The surface this binder covers is a shallow patch of helices and loops on a bacterial VapC family toxin, the toxin half of a type II toxin-antitoxin system. Greasy side chains (I12, M44, F60) lie at its middle. Around them are acids (D7, E43, E53, D94), the polar N16, the aromatic Y13 and the basic K56 and K111. A loop from V46 to R49 offers backbone groups for hydrogen bonding.

Target: MEKVLIDSDILIYIGNNDRSIIELVKKLEERNQLSISIITEMEMLVGCRNKQEFQKLDKFLRRFNVVALNEYISEIAKDLVKKYYLSHGLEIPDALIASTAIHWKIPLLTKNKKDFKFIQNLELIEF

The binder is a nanobody, numbered sequentially along the chain shown. Its first loop, CDR1, lay over Y13, I12 and K111; CDR2 covered M44, the 46-49 loop and the helix carrying E53 and K56; CDR3 reached the acids with K100 and R101.

Starting binder: QVQLQESGGGLVQAGGSLRLSCAASEHTYTALYTGWFRQAPGKEREFVAAIYAIVGSTYYADSVKGRFTISRDNAKRTQYLQMSSLKPEDTAVYYCAAGKRASLHSNPERYRYWGQGTQVTVSS

The two are predicted to dock like this:
Amino acid sequence: MEKVLIDSDILIYIGNNDRSIIELVKKLEERNQLSISIITEMEMLVGCRNKQEFQKLDKFLRRFNVVALNEYISEIAKDLVKKYYLSHGLEIPDALIASTAIHWKIPLLTKNKKDFKFIQNLELIEF
Amino acid sequence: QVQLQESGGGLVQAGGSLRLSCAASEHTYTALYTGWFRQAPGKEREFVAAIYAIVGSTYYADSVKGRFTISRDNAKRTQYLQMSSLKPEDTAVYYCAAGKRASLHSNPERYRYWGQGTQVTVSS
Repeated sequence: MEKVLIDSDILIYIGNNDRSIIELVKKLEERNQLSISIITEMEMLVGCRNKQEFQKLDKFLRRFNVVALNEYISEIAKDLVKKYYLSHGLEIPDALIASTAIHWKIPLLTKNKKDFKFIQNLELIEF
Repeated sequence: QVQLQESGGGLVQAGGSLRLSCAASEHTYTALYTGWFRQAPGKEREFVAAIYAIVGSTYYADSVKGRFTISRDNAKRTQYLQMSSLKPEDTAVYYCAAGKRASLHSNPERYRYWGQGTQVTVSS
């Protein structure tokens, strides 16, 4: 089964019951395993202030496969930062998410294409 | 084009109420934290309120707790700051802000996008 890596902005749309994004993701789920980077999961976890918020987040995230980092992803992310930080302001979380997608050859689903479209070898889902 | 646009500022008597609105572009609406800051003349920009998009948690500066309420209308991509029991000390330019990723809700340096500000003046 193919995989799709989902950026945090898409998760926010899903959490806010945006019908067009929910339908897009449902259609993608028919042929793809929905995945998120462990970086995306951790970013959402640090937004929580108590156990009740953790529990809500855990329930929301259950449908997504979490993709871990490895040594190769770390090297790709470092190279992306070297290449794109000064020219495009590429931040570490985006570099790690992009490198995860590049390493596993998984397309990235995001509405914020401006933050990623300059990255070579990164496939973005057209929609 | 402006990605965040505040409205609803104005002149109000002490004890009065005012609702500020912040319209967001699609790009800025998806921030994990959105919030409000304010800046009085000659002072540093200070945190007022924030909302965490995914779980809906709200956070307030001690000076406004119990008087201000932050909320969001997802259909309109708009956030609101309902201000009640206004005091002259609340006089400031109010800015809405959004962070692209997880940002500390009270730290202005972590917010990437800012509105132009709307003046709130509270007369005694």

Every structure and every verdict below is a model's computed opinion of the interface, not a laboratory measurement. Each mutation was made on the baseline, the best design so far.

Trial 1: Y52->F

Position 52 is in CDR2. In the baseline, the binder's Y52 used its side chain to hydrogen-bond the backbone of the target's M44, and it rested against G47 and C48. The mutation Y52->F removed only the hydroxyl.

It would seem, from the prediction, that Y52->F left affinity for the target where it was. The baseline stayed unchanged.

F52 lay against M44 and G47 without the hydrogen bond. Elsewhere, the binder's Y59 side chain gained a hydrogen bond to the backbone of G47, and T58 gained one from its own backbone to R49. These may have offset the lost bond.

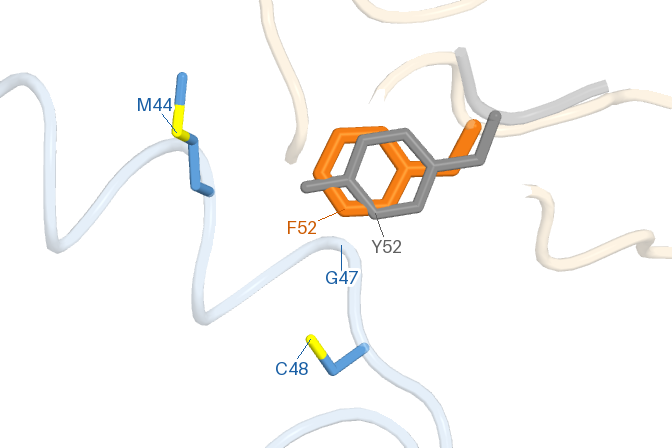
Close-up of Y52->F, with the old side chain in gray, the new one in orange and the target's M44, G47 and C48 in blue. Dashes in these pictures mark polar contacts in a single prediction; some don't hold up in repeat predictions, and the text doesn't count them.

Trial 2: E26->L/Y52->W

E26, in CDR1, formed a salt bridge with the target's K111 and hydrogen bonds to Y13. Y52 held the M44 backbone as before. This trial replaced the acid with a greasy leucine and the tyrosine with the larger tryptophan.

Following E26->L/Y52->W, the target was predicted to be bound worse than by the baseline, which was kept.

The model could not place either new side chain reliably, so there were no new contacts to read. Leucine cannot pair with K111's charge, which may have contributed, but the two mutations were not separated.

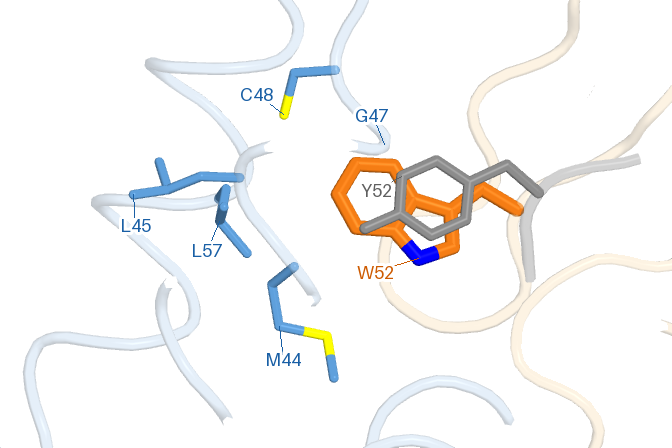
Close-up of Y52->W beside the target's M44, L45, G47, C48 and L57.

Trial 3: Y52->S/Y59->F

Both positions are in CDR2. Y52 bonded to the M44 backbone and touched G47 and C48, while Y59 lay against the target's R49. Serine is far smaller than tyrosine; phenylalanine differs only by the missing hydroxyl.

Predicted affinity for the target after Y52->S/Y59->F: reduced. The baseline stayed.

Again the new side chains had no dependable placement. A likely factor is the bulk lost at position 52, since serine is too small to cover the same surface, though the pair leaves the shares unknown.

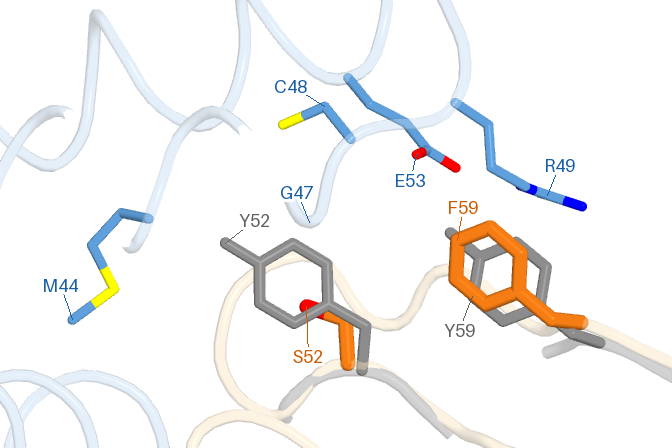
Close-up of Y52->S/Y59->F beside the target's M44, G47, C48, R49 and E53.

Trial 4: R101->M

R101, in CDR3, was the binder's positive charge among the target's acids. It formed salt bridges with D7, E43 and D94 and also touched P93. Methionine is also long, but it is uncharged.

It would seem that R101->M left predicted affinity for the target lower, and the mutation was dropped.

M101 was not confidently positioned. The simplest inference is the loss of a positive charge facing three negative ones.

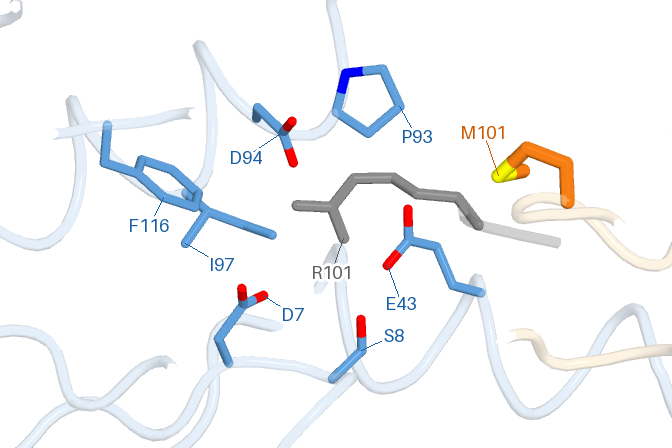
Close-up of R101->M beside the target's D7, S8, E43, P93, D94, I97 and F116.

Trial 5: L32->Y/Y52->K

L32, in CDR1, sat against the target's I12 and M44. Y52 still bonded to the M44 backbone. The trial put an aromatic with a hydroxyl at 32 and a long, positively charged side chain at 52.

Following L32->Y/Y52->K, the target was predicted to be bound better than by the baseline. Both mutations were carried forward.

Y32 hydrogen-bonded E43 and touched S8 and M44. The K52 side chain bonded to the backbone of E43, M44 and V46. The binder's Y33 lost its bond to the G47 backbone. A positive charge near acidic E43 may have helped, but this trial could not say which mutation mattered more.

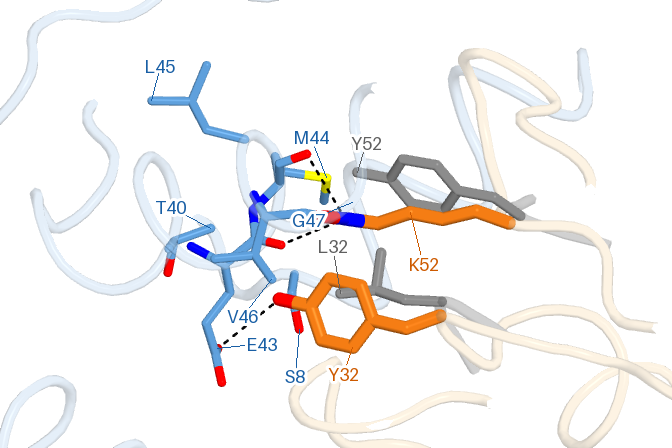
Close-up of L32->Y/Y52->K beside the target's S8, T40, E43, M44, L45, V46 and G47.

Trial 6: T30->M

T30, in CDR1, touched the target's I12 and Y13. The mutation T30->M exchanged a small polar side chain for a longer, greasy one.

Predicted affinity for the target after T30->M: reduced. The baseline was unchanged.

M30 met the same two residues. The only listed loss was the contact between the binder's Y29 and the target's N16, so the contacts explain little of the result.

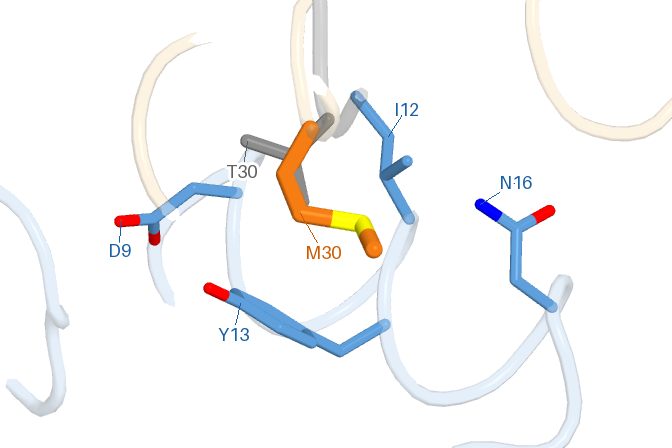
Close-up of T30->M beside the target's D9, I12, Y13 and N16.

Trial 7: T30->H/I54->V

T30 again touched I12 and Y13. I54, in CDR2, filled a greasy area formed by the target's L11, I12, M44 and F60. Histidine brought a polar aromatic ring to position 30, and valine trimmed position 54.

It would seem that T30->H/I54->V left predicted affinity for the target much higher. Both mutations joined the baseline.

H30 hydrogen-bonded N16 and lay against N16 and Y13. V54 kept M44 and F60 but gave up L11 and I12. Y32 gained a hydrogen bond to S8, while K100 lost its salt bridges with D94 and D115. The new polar contact with N16 is a plausible source of the gain, though the effect of I54->V was never isolated.

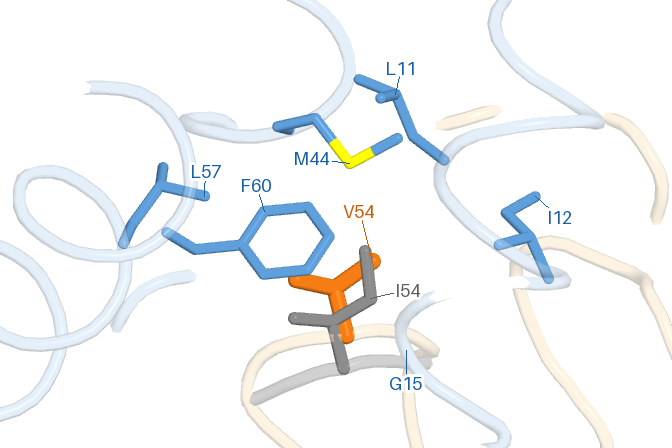
Close-up of I54->V beside the target's L11, I12, G15, M44, L57 and F60.

Trial 8: V55->I

V55, in CDR2, touched the target's E53 and L57, and its backbone hydrogen-bonded K56. Isoleucine is the same kind of side chain, one carbon larger.

Following V55->I, the target was predicted to be bound about as well as by the baseline, which stayed in place.

I55 touched E53, K56 and L57, but the backbone bond to K56 was no longer seen, and Y59 lost its contact with G47. So conservative a change in size and greasiness could reasonably have had little effect.

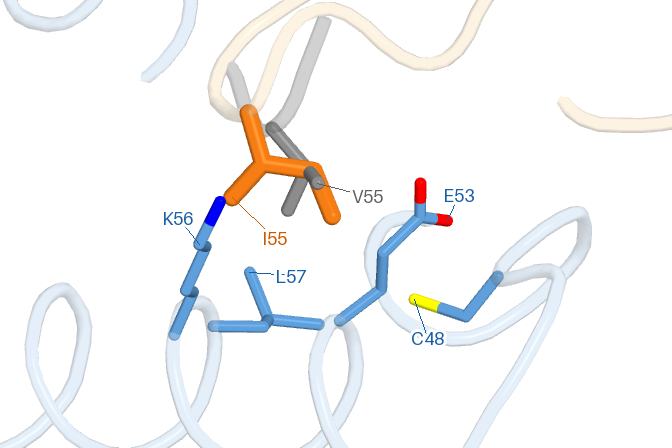
Close-up of V55->I beside the target's C48, E53, K56 and L57.

Trial 9: K52->Y/A53->S

In this baseline, the K52 side chain bonded to the backbone of the target's E43 and V46. Its neighbor A53 sat on I12. The trial restored the original tyrosine at 52 and put a small polar serine at 53.

Predicted affinity for the target after K52->Y/A53->S: reduced. Neither mutation was kept.

Y52 returned to the M44 backbone and touched M44 and G47, and Y33 regained its G47 contacts. S53 made only slight contact with I12, G15 and N16, and Y32 no longer touched S8. Losing the positive charge near E43 may have cost something, but the two mutations were tested together.

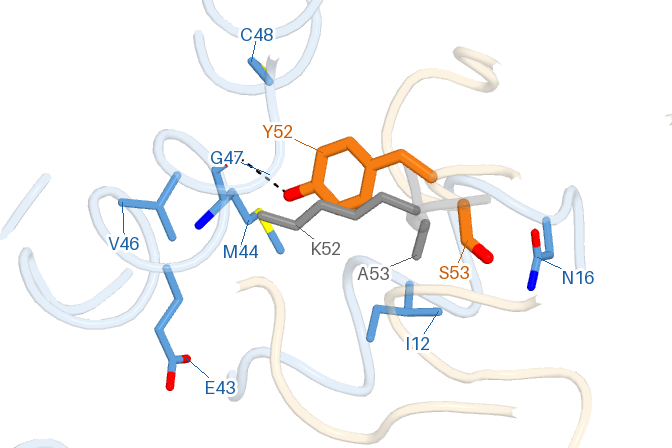
Close-up of K52->Y/A53->S beside the target's I12, N16, E43, M44, V46, G47 and C48.

Trial 10: E26->A/S103->V

E26 formed a salt bridge with the target's K111 and a hydrogen bond to Y13, although it also sat near D18, which has the same charge. S103, in CDR3, made only marginal contact with V46. Alanine removed the acid, and valine made position 103 greasier.

It would seem that E26->A/S103->V left predicted affinity for the target lower, so the baseline held.

A26 scarcely met Y13, whereas V103 settled against V46. The likelier cost was the lost pairing with K111, but the trial did not isolate it.

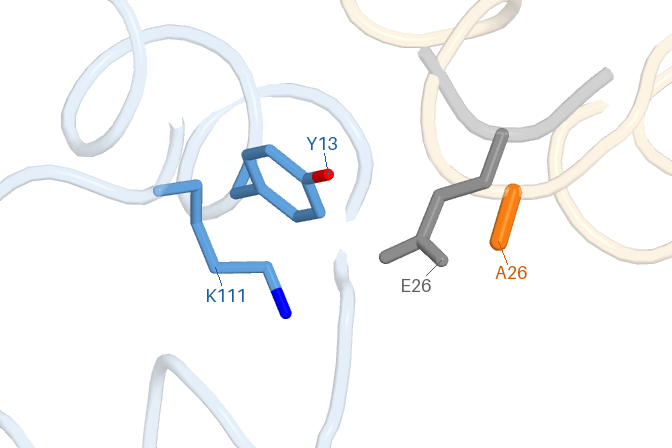
Close-up of E26->A beside the target's Y13 and K111.

Trial 11: R101->N/S103->M

R101 now formed a salt bridge with the target's E91, no longer with the acids it had met at the start. S103 still only grazed V46. Asparagine is shorter and uncharged; methionine is long and greasy.

Following R101->N/S103->M, the target was predicted to be bound about as well as by the baseline, and the baseline was retained.

N101 had no lasting contact with the target, and M103 touched V46 only lightly. With a single salt bridge at stake, R101 may have mattered less here than in Trial 4, though a small benefit from M103 could have hidden a loss.

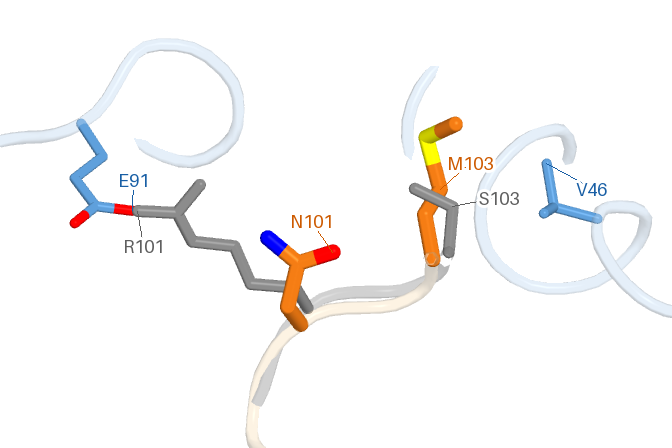
Close-up of R101->N/S103->M beside the target's V46 and E91.

Trial 12: K52->Y

This trial tested the tyrosine at 52 without any change at 53. K52 was still bonded through its side chain to the backbone of E43 and V46.

Predicted affinity for the target after K52->Y: reduced. K52 stayed in the baseline.

Y52 bonded to the M44 backbone and touched G47 and C48, as in the starting design. Y33 regained G47, but Y32 lost both its contact and its hydrogen bond with S8. The result fits a preference for positive charge beside E43, and it shows that K52->Y was unfavorable even without A53->S.

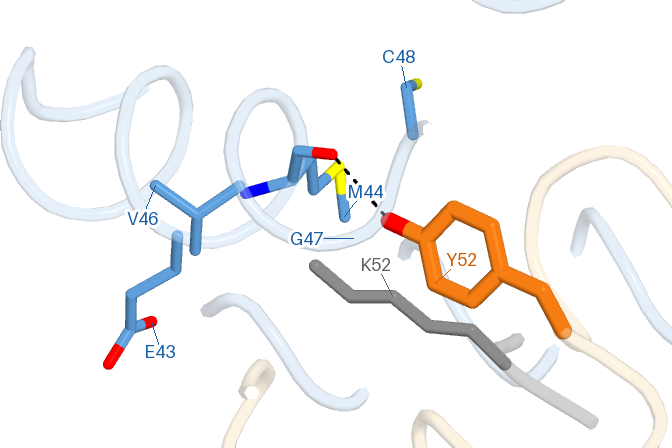
Close-up of K52->Y beside the target's E43, M44, V46, G47 and C48.

Trial 13: K52->S/Y59->Q

K52 held the backbone of E43 and V46. Y59 bonded through its side chain to the backbone of G47 and lay against G47 and R49. Serine is short and uncharged; glutamine is polar but has no aromatic ring.

It would seem that K52->S/Y59->Q left predicted affinity for the target much lower. The baseline was kept.

Neither replacement had a trustworthy position. Together they removed a charge and an aromatic ring from CDR2, a reasonable explanation for the large drop, but their shares are unknown.

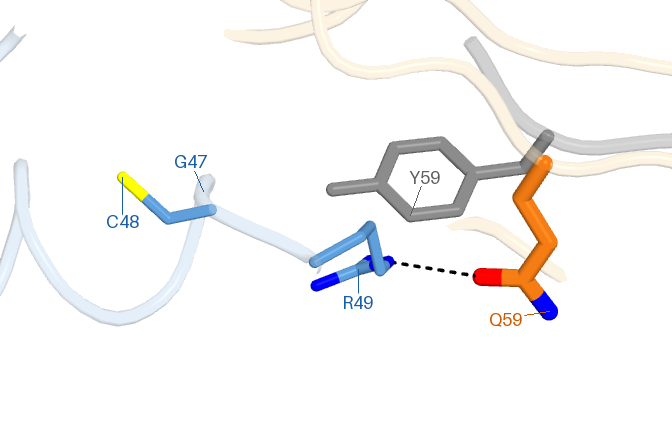
Close-up of Y59->Q beside the target's G47, C48 and R49.

Trial 14: A31->T

A31, in CDR1, lay at the edge of the interface, only just meeting the target's I12. Threonine is slightly larger and adds a hydroxyl.

Following A31->T, the target was predicted to be bound better than by the baseline, and T31 was carried forward.

T31 met I12 just as lightly, and Y32 lost its hydrogen bond to S8. The contacts therefore do not explain the gain.

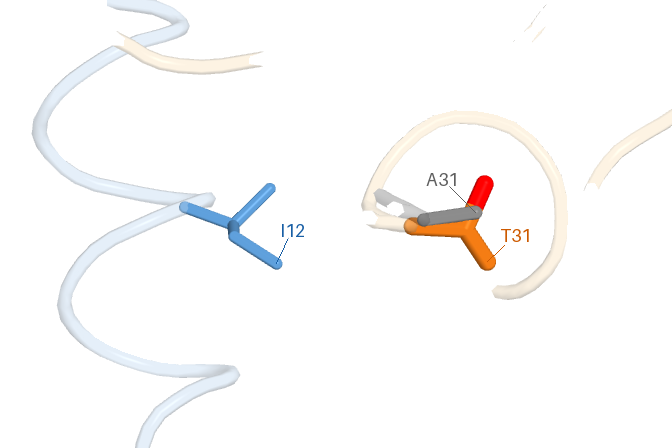
Close-up of A31->T beside the target's I12.

Trial 15: K52->Y

The same mutation was tried again, now with T31 in the baseline. K52 still bonded to the backbone of E43 and V46.

Predicted affinity for the target after K52->Y: reduced. K52 remained.

Y52 again bonded to the M44 backbone and touched G47 and C48. Y33 bonded to the G47 backbone, Y59 to E53 and R72 to N16, yet A53 lost I12 and S57 lost R49. Extra hydrogen bonds did not bring a better prediction; the missing positive charge near E43 remains a plausible reason.

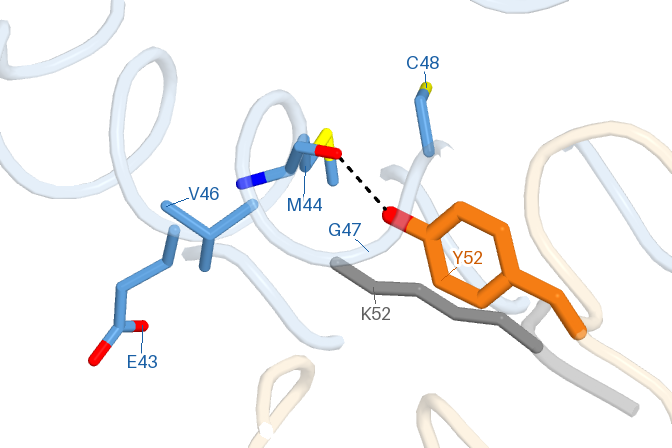
Close-up of K52->Y in the T31 background beside the target's E43, M44, V46, G47 and C48.

The best design

The best design was the baseline left by Trial 14, carrying T30->H, A31->T, L32->Y, Y52->K and I54->V. It was predicted to bind far better than the starting design.

Final binder: QVQLQESGGGLVQAGGSLRLSCAASEHTYHTYYTGWFRQAPGKEREFVAAIKAVVGSTYYADSVKGRFTISRDNAKRTQYLQMSSLKPEDTAVYYCAAGKRASLHSNPERYRYWGQGTQVTVSS

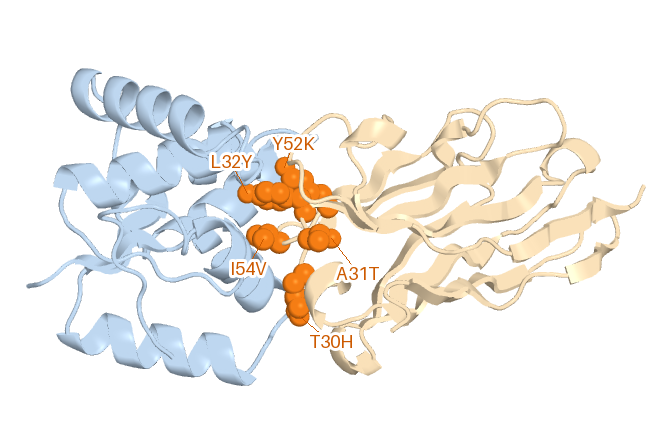
The whole final complex, with the target in pale blue, the binder in pale orange and the side chains that differ from the start as orange spheres.

What this target wants from a binder

The predictions favor a long, positively charged side chain at position 52, reaching the backbone of E43 and V46. Once Y32 was present, returning to tyrosine at 52 was unfavorable each time, including twice on its own. Serine at 52 appeared only in weaker pairs.

In CDR1, they favor a polar aromatic at 30 that can meet Y13 and N16, and a tyrosine at 32 that can reach E43. H30 arrived with V54, and Y32 with K52, so their separate worth is unproven. Methionine at 30 was unfavorable. T31 helped for reasons the contacts do not show.

An acid at 26 suits K111, and both trials that removed it fared worse, though each carried a second mutation. Y59 is also best kept: it meets G47 and R49, and both replacements came in weaker designs, always beside serine at 52. The greasy center near M44, F60 and L57 accepts modest side chains, with V54 in the best design and valine or isoleucine about equal at 55.

In CDR3, a positive charge at 101 suits the surrounding acids, but its value seemed to depend on the rest of the design. The main things to avoid are giving up the charge at 52, putting a greasy side chain at 30, and judging a mutation by its number of hydrogen bonds alone.